Designing a nanobody against acylphosphatase

The target was an acylphosphatase from the leotiomyceta fungi, a small enzyme of a family that hydrolyses acyl phosphates. The site lay along a helix, the loop after it and the neighbouring strands.

Target sequence: MAKRIAFEVYGLVQGVCFRDFTQRRANSYGITGWCRNTAQGSVQGEAQGEEEPLGKLMKDISSGPSHARVDGVDKTDIELKEGETKFQVVR

Starting nanobody: QVQLVESGGGLVQSGDSLRLSCTASGRLSGLLSVGWYRQAPGKRRELVADIWSGGKITYADSVKGRFTISRDNTKDTVYLQMNSLKPEDTAVYYCNALGRKDLQVYWGKGTQVTVSS

Folding the sequences together gives this model.
Amino acid sequence: MAKRIAFEVYGLVQGVCFRDFTQRRANSYGITGWCRNTAQGSVQGEAQGEEEPLGKLMKDISSGPSHARVDGVDKTDIELKEGETKFQVVR
Amino acid sequence: QVQLVESGGGLVQSGDSLRLSCTASGRLSGLLSVGWYRQAPGKRRELVADIWSGGKITYADSVKGRFTISRDNTKDTVYLQMNSLKPEDTAVYYCNALGRKDLQVYWGKGTQVTVSS
Repeated sequence: MAKRIAFEVYGLVQGVCFRDFTQRRANSYGITGWCRNTAQGSVQGEAQGEEEPLGKLMKDISSGPSHARVDGVDKTDIELKEGETKFQVVR
Repeated sequence: QVQLVESGGGLVQSGDSLRLSCTASGRLSGLLSVGWYRQAPGKRRELVADIWSGGKITYADSVKGRFTISRDNTKDTVYLQMNSLKPEDTAVYYCNALGRKDLQVYWGKGTQVTVSS
């Protein structure tokens, strides 16, 4: 049963390969979506997939890559989107 | 919302054993995963062990063969049995859970484990 979430990650999360980390983990779990840096210093995105893969991604982005410091993660359930084939870093 | 309460930390000597407990405010069946992280002074918080709802267990390489994670669904409690403790295991140990429906990550307040030589 696929779900789609919007997420936003706060902390020392830009300039630390956070988006690449998220993209690699999401694609390895078969999750589609996107992420980007915001002007406010956070990383935001959307992720769509099955419950357990999405849970794995949520745990990954709550820790972040080795140089990041994650202070918080916001998550909102959103409507499914059709036609996505991969997880991408976007501008 | 899930609350997680750790217990069982303390000061022990190298080679000793210690058992940590984490009790969840709801049913463990409402969680996709539950487990333990630790954070030593000056270090990043790292995964120690977790159990996923399908029964899969993961251990950090540094604790394999020494630590055992288990759960008791009737008490909604997860345990970390820590054997052959080393000074390097000194850290605050945090219970961690991932909600099945809400996909939220929950943390306990942590319990200190100190291993003297």

Residues were numbered sequentially along each chain, with no antibody scheme. The target's helix presented acidic Glu51 and Glu52, basic Lys56 and Lys59, and nonpolar Leu54, Gly55 and Met58. Its strands contributed Lys3, Ile5, Lys75, Thr76 and Asp77.

All structures were modelled, and the effect of each change was inferred from the predicted interface, without any measurement. Each round altered the binder and compared the result with the incumbent, the best design so far.

Round 1 put serine in place of Gly54 in CDR2 and glutamine in place of Asp102 in CDR3. The variant came out ahead in the prediction and became the incumbent. Ser54 brushed target Glu52, while Gln102 lay against target Lys75, replacing a backbone hydrogen bond. Shedding a negative charge near target Asp77 may have helped, though neither change was tested alone.

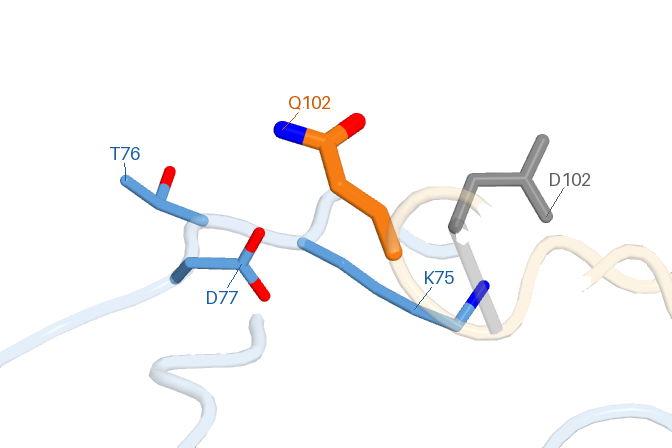
Glutamine in place of Asp102 near target Lys75, Thr76 and Asp77, with the old side chain gray, the new one orange and target residues blue. These views use one predicted model apiece and draw its polar contacts as dashes; some don't hold up in repeat predictions, and the text doesn't count them.

Round 2 tried histidine in place of Trp52 in CDR2 and tyrosine in place of Leu98 in CDR3. Computed binding fell sharply, and the complex could not be modelled reliably. Trp52 had covered target Glu52, Gly55 and Lys56, and Leu98 had rested on target Gly55 and Lys59. A glycine leaves a shallow patch on a helix, which the smaller histidine may have covered poorly or the tyrosine crowded.

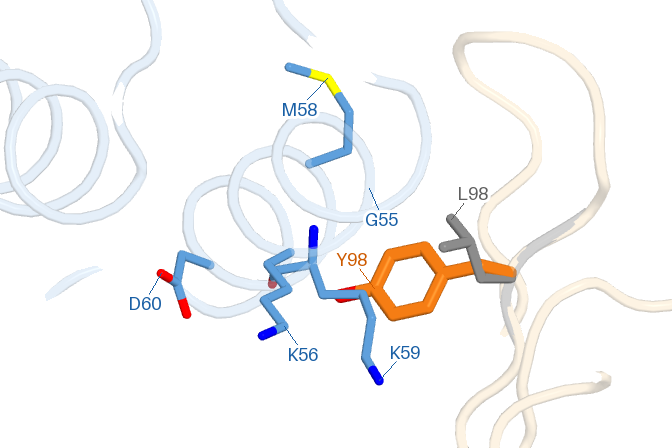
Tyrosine in place of Leu98, overlaid on the earlier pose beside target Gly55, Met58 and Lys59.

With tyrosine in place of both Trp52 and Gln102, round 3 gave a much poorer predicted binder. Tyr52 kept target Glu52 and Lys56 but no longer reached Gly55, and Tyr102 only grazed target Lys75. The binder's Trp107 also lost target Ser62. Tryptophan's broad double ring probably fitted the helix better.

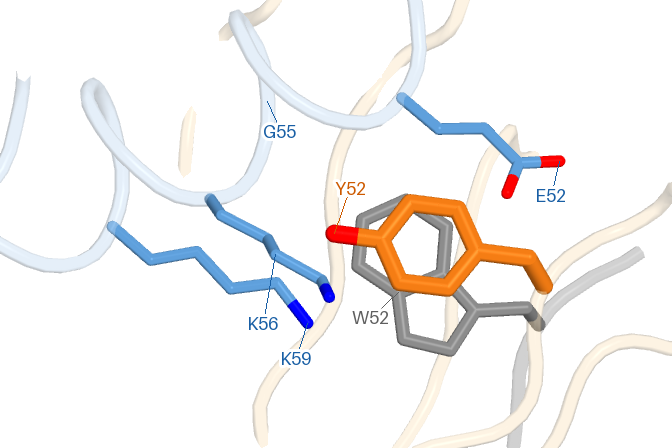
Tyrosine in place of Trp52 among target Glu52, Gly55, Lys56 and Lys59.

Round 4 placed methionine in place of Leu98 and Val105, and threonine in place of Gln102, all in CDR3. Computed binding went up, and all three were carried forward. Met98 kept leucine's partners, while Met105 retained only target Lys59, giving up Met58 and Ser62. Thr102 settled against target Lys75 and Thr76 and made a backbone hydrogen bond to Asp77. Closer pairing with that strand was a plausible source of the gain.

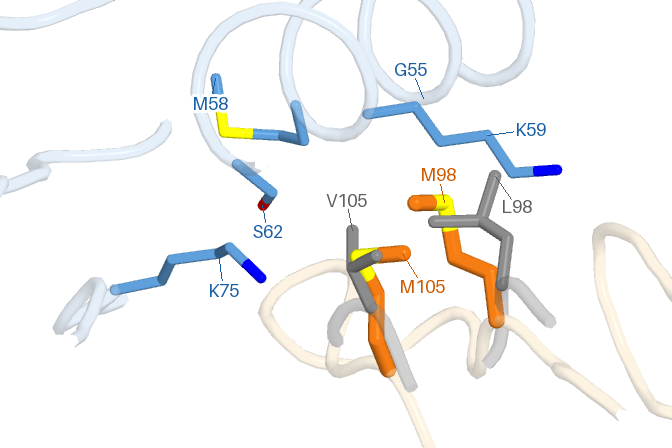
Methionine in place of Leu98 and Val105 near target Gly55, Met58, Lys59 and Ser62.

Serine in place of Asp50 in CDR2 and methionine in place of Leu103 in CDR3 made up round 5. This design was predicted to bind far more weakly. Asp50 had formed a salt bridge with target Lys59, which the short, neutral serine scarcely reached. Leu103 had nestled among target Ile5, Leu54 and Met58, whereas methionine kept Leu54 and shifted toward Glu51 and Lys75. Either loss could have mattered.

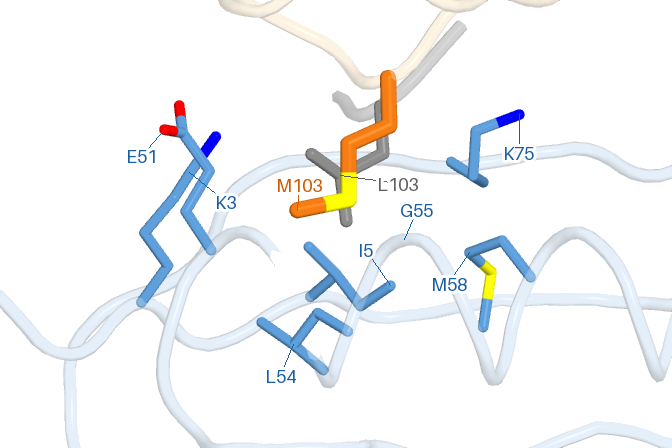
Methionine in place of Leu103 among target Ile5, Glu51, Leu54, Met58 and Lys75.

Round 6 introduced leucine in place of Ser53, aspartate in place of Ser54 and, in CDR3, lysine in place of Arg100. It came out behind in the prediction. Both serines had hydrogen-bonded to target Glu52; leucine lost touch, and aspartate set one negative charge beside another. Lys100 stayed positive yet lost arginine's salt bridge to target Glu51, suggesting that reach and shape mattered alongside charge.

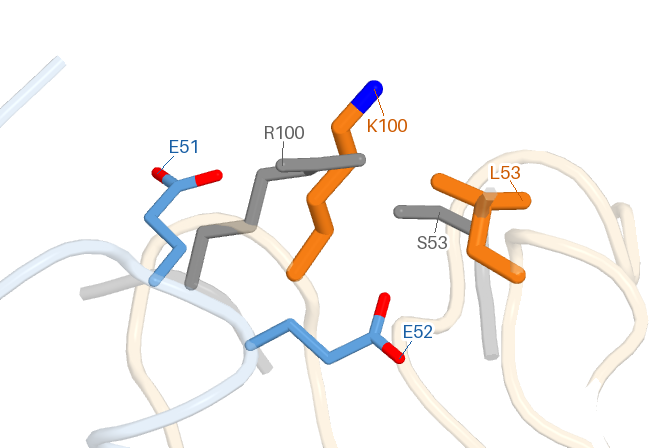
Lysine in place of Arg100 and leucine in place of Ser53 beside target Glu51 and Glu52.

In round 7 came arginine in place of Ser33 in CDR1, histidine in place of Ser53 and alanine in place of Lys101 in CDR3. Computed binding dropped steeply, leaving no trustworthy pose. Ser33 had sat close to target Lys59, where a long, positive arginine might have been crowded and repelled. Ser53 had bonded to target Glu52, while Lys101 had been peripheral.

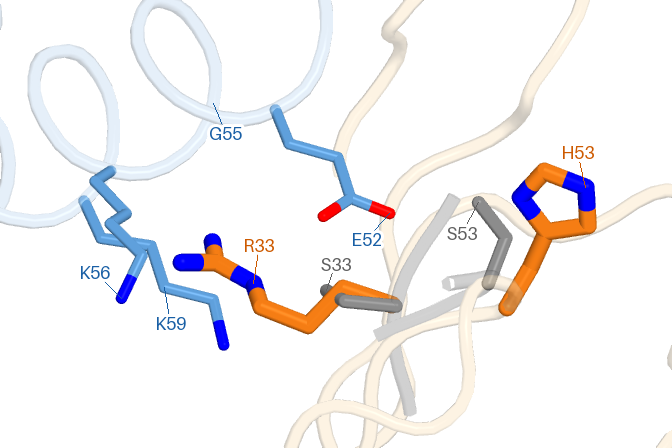
Histidine in place of Ser53 and arginine in place of Ser33, overlaid on the earlier pose near target Glu52 and Lys59.

Round 8 combined valine in place of Leu32 in CDR1, glycine in place of Ser53 and aspartate in place of Met98. The variant fell far behind in the prediction, again without a dependable pose. Leu32 had leaned on target Glu51 and Glu52. Its replacement was shorter, glycine removed a hydroxyl, and aspartate probably buried a charge where methionine had covered target Gly55.

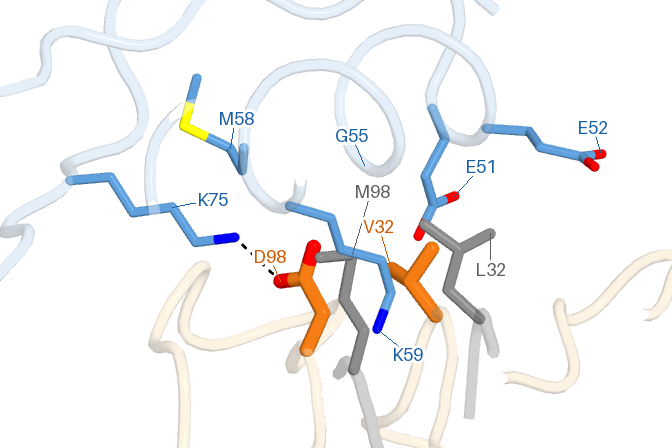
Aspartate in place of Met98 and valine in place of Leu32 near target Glu51, Glu52, Gly55 and Lys59.

Round 9 used arginine in place of Leu32, histidine in place of Ser54 and tyrosine in place of Lys101. The result was a much poorer predicted binder. Yet Arg32 formed a salt bridge with target Glu51, His54 hydrogen-bonded to Glu52, and Tyr101 made a backbone bond to Lys3. The binder's framework Arg44, however, lost its bonds to the backbone of target Ser63, Pro65 and Ser66. Attractive local contacts may have come at the cost of the overall seating.

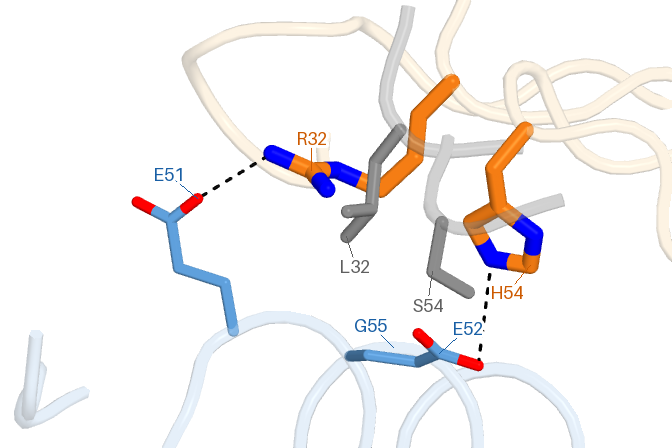
Arginine in place of Leu32 and histidine in place of Ser54 beside target Glu51 and Glu52.

For round 10, the changes were histidine in place of Thr102, lysine in place of Leu103 and serine in place of Met105. Computed binding went down by a wide margin. His102 lay along the strand but lacked the backbone bond to target Asp77. Lys103 left target Ile5 and Leu54, and Ser105 lost Lys59. A charged side chain was probably ill suited to leucine's hydrophobic patch.

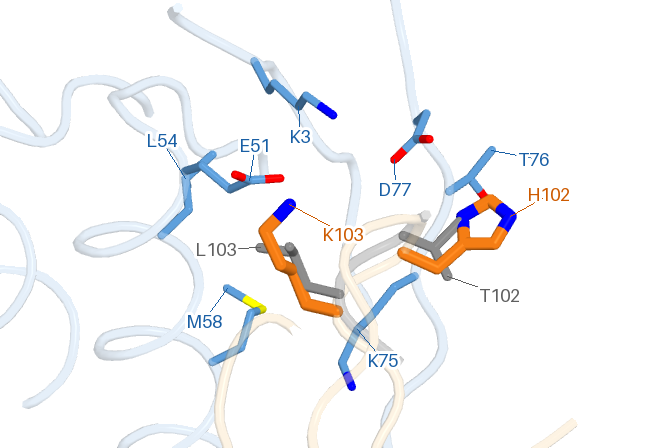
Lysine in place of Leu103 and histidine in place of Thr102 near target Leu54, Met58, Lys75 and Asp77.

Round 11 set serine in place of Thr58 in CDR2 and alanine in place of Thr102. This design was predicted to bind more tightly and became the incumbent. Ser58 gave up a faint contact with target Lys56, and Ala102 kept all of threonine's contacts. These did not explain the gain, but they showed that a methyl side chain sufficed against the strand.

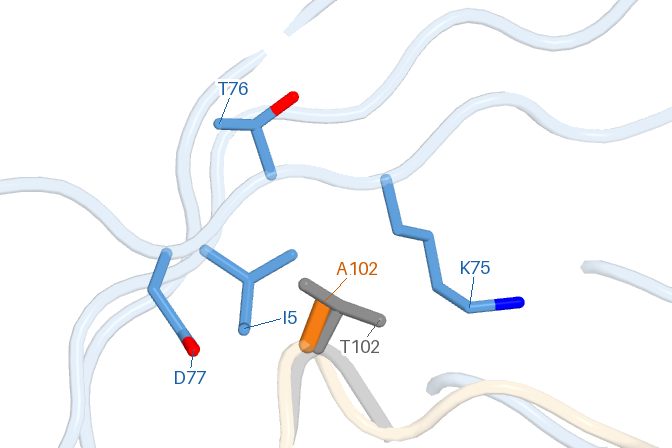
Alanine in place of Thr102 beside target Lys75, Thr76 and Asp77.

Round 12 tested lysine in place of Arg100 and threonine in place of Ala102. Computed binding declined. Lys100 still touched target Glu51 but again made no salt bridge. Thr102 bonded to target Lys75 instead of Asp77, and the binder's Leu103 slipped off target Lys3, Ile5 and Met58. Since threonine had earlier bonded to Asp77, losing the arginine may have let the loop shift.

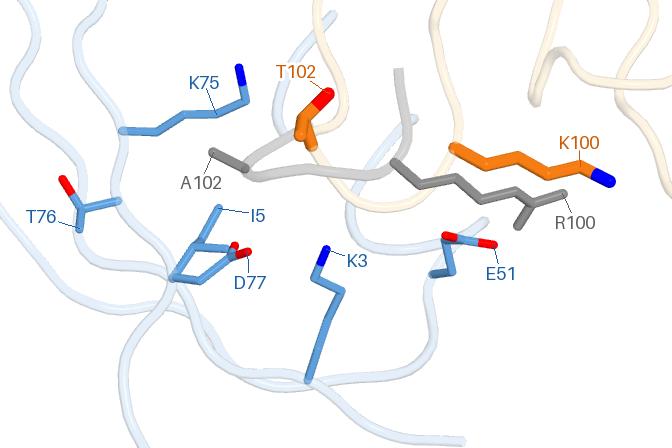
Threonine in place of Ala102 and lysine in place of Arg100 near target Lys3, Glu51, Lys75 and Asp77.

Tyrosine in place of Asp50 and proline in place of Gln104 in CDR3 followed in round 13. The pair came out far behind in the prediction. Tyr50 rested on target Lys59 but could not balance its charge, and Pro104 lost glutamine's hydrogen bond to the backbone of target Lys75. Proline may also have constrained the loop.

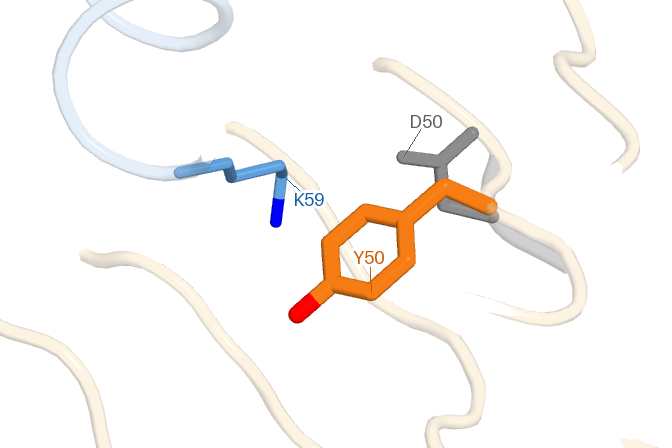
Tyrosine in place of Asp50 beside target Lys59.

Round 14 had leucine in place of Met98 and asparagine in place of Ala102. Computed binding was essentially unchanged, so the incumbent stayed. Leu98 covered target Gly55 and Lys59 as methionine had. Asn102 kept the backbone bond to target Asp77 and added a side-chain bond to its backbone, while leaving Lys75. Both positions appeared to allow some latitude.

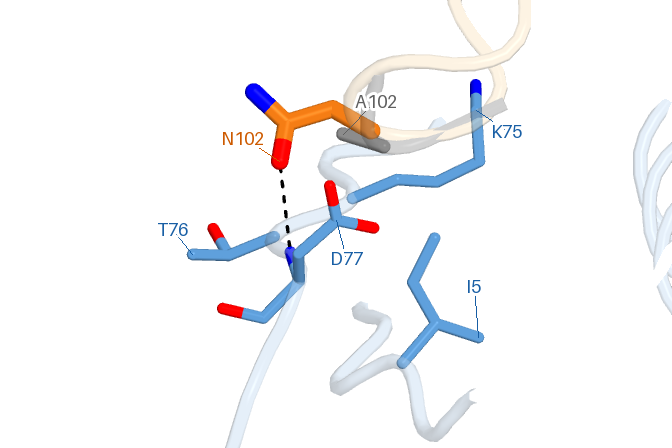
Asparagine in place of Ala102 beside target Lys75, Thr76 and Asp77.

Round 15 brought asparagine in place of Ser33 and threonine in place of Ser53. It came out level in the prediction and was not kept. Asn33 preserved the hydrogen bond to target Lys59 and added packing. Thr53 lost serine's bonds to target Glu52, so these were either dispensable or offset by the new contacts.

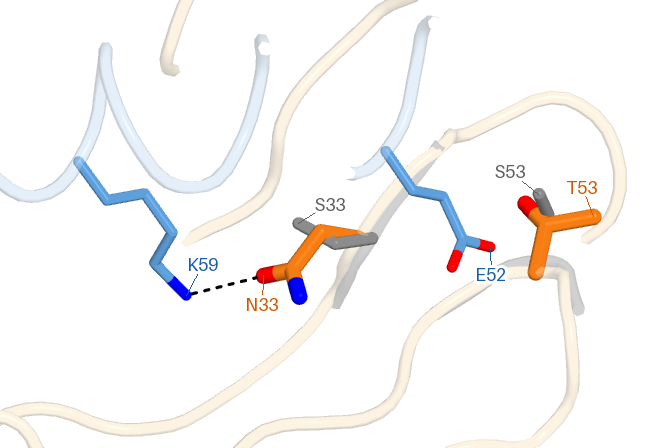
Asparagine in place of Ser33 and threonine in place of Ser53 near target Lys59 and Glu52.

With threonine in place of Leu32 and aspartate in place of Ser54, the round 16 design was predicted to bind much more weakly. Thr32 reached target Glu51 but no longer Glu52, and Asp54 again traded hydrogen bonds for a like charge beside Glu52. Both changes presumably loosened the hold on this acidic end of the helix.

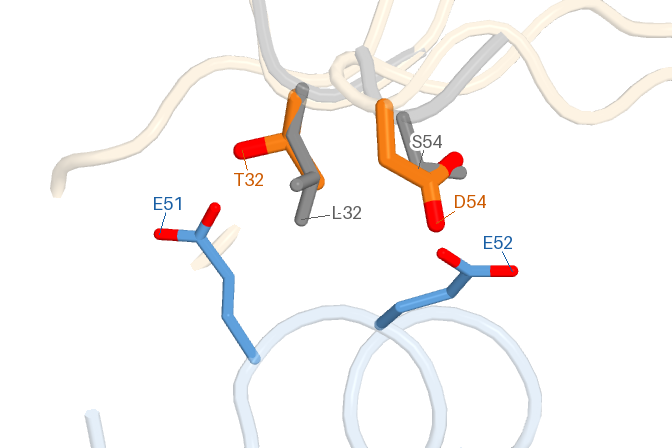
Threonine in place of Leu32 and aspartate in place of Ser54 beside target Glu51 and Glu52.

Round 17 paired tyrosine in place of Leu32 with glycine in place of Arg100. Computed binding went down markedly. Tyr32 hydrogen-bonded to target Glu51, but Gly100 made no lasting contact, and the CDR2 serines lost bonds to target Glu52. A neutral hydroxyl was apparently no substitute for the salt bridge.

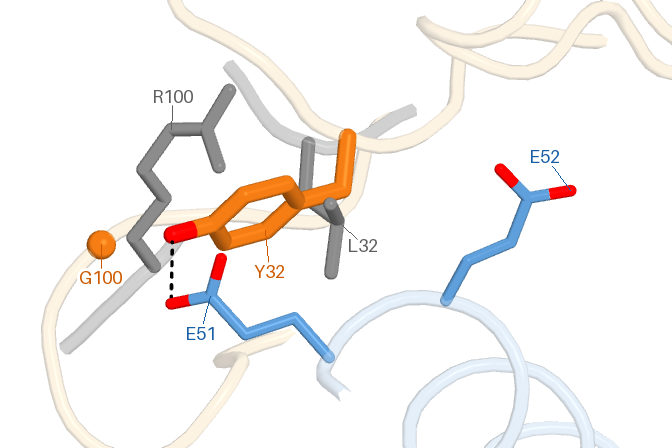
Tyrosine in place of Leu32 and glycine in place of Arg100 beside target Glu51 and Glu52.

Round 18 put valine in place of Trp52, aspartate in place of Arg100 and tryptophan in place of Leu103. This was a far poorer predicted binder, with no reliable placement. Valine probably covered too little of the helix, aspartate would have faced acidic target Glu51, and tryptophan may have overfilled the space by target Ile5, Leu54 and Met58.

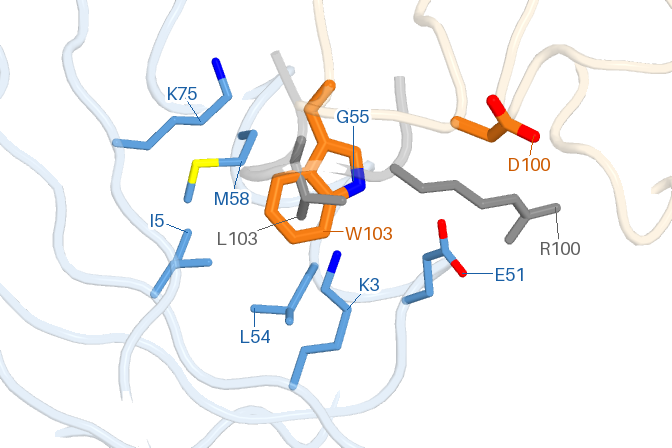
Tryptophan in place of Leu103 and aspartate in place of Arg100 near target Ile5, Glu51, Leu54 and Met58.

Round 19 tried serine in place of Asp50, aspartate in place of Ser54 and tyrosine in place of Arg100. The variant landed far behind in the prediction. None of the new residues held a consistent contact, and the salt bridges to target Lys59 and Glu51 both vanished, probably leaving little to orient the nanobody.

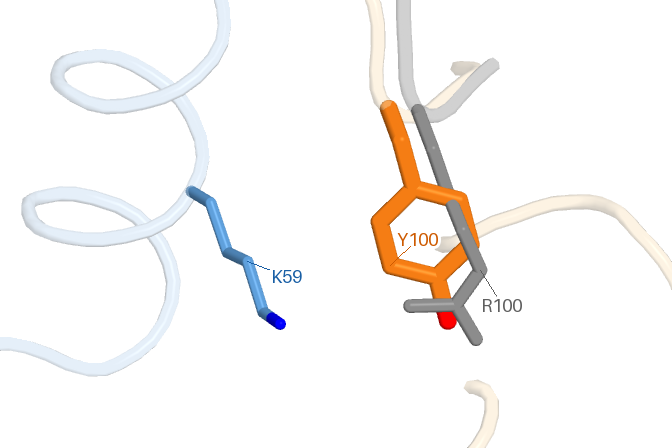
Tyrosine in place of Arg100, with the old binder overlaid on the new pose and target Lys59 drawn.

The round 11 design was the best overall, a far better predicted binder than the start, with a confidently modelled interface. It carried Ser54, Ser58, Met98, Ala102 and Met105.

Final nanobody: QVQLVESGGGLVQSGDSLRLSCTASGRLSGLLSVGWYRQAPGKRRELVADIWSSGKISYADSVKGRFTISRDNTKDTVYLQMNSLKPEDTAVYYCNAMGRKALQMYWGKGTQVTVSS

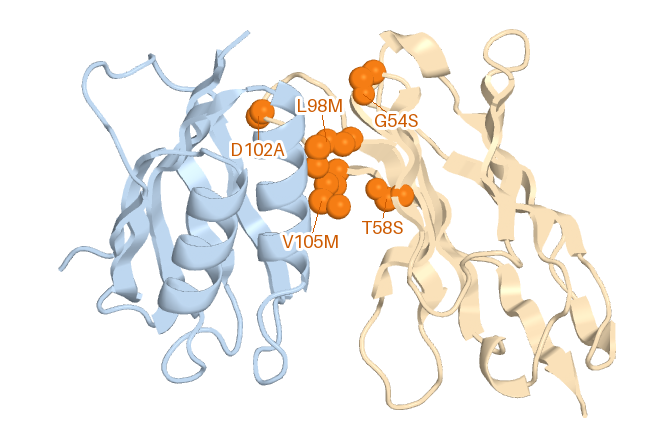
The final complex, with the target pale blue, the binder pale orange and side chains differing from the start as orange spheres.

Although every round bundled changes, the predictions favored a consistent arrangement. The binder's Asp50 and Arg100 supplied opposite charges to target Lys59 and Glu51. Trp52 and a methionine or leucine at 98 covered the helix around target Gly55, Leu103 fitted against target Ile5, Leu54 and Met58, and Leu32 lay over the target's glutamates. Small, neutral polar residues suited binder positions 33, 53 and 54, and a compact residue at 102 allowed backbone bonding to target Asp77. Gln104 and framework Arg44 secured the target's backbone at the edges. The predictions disfavored designs that broke either salt bridge, shrank Trp52, replaced Leu32 or Leu103, put aspartate or tyrosine at 98, or brought an acid beside target Glu51 or Glu52.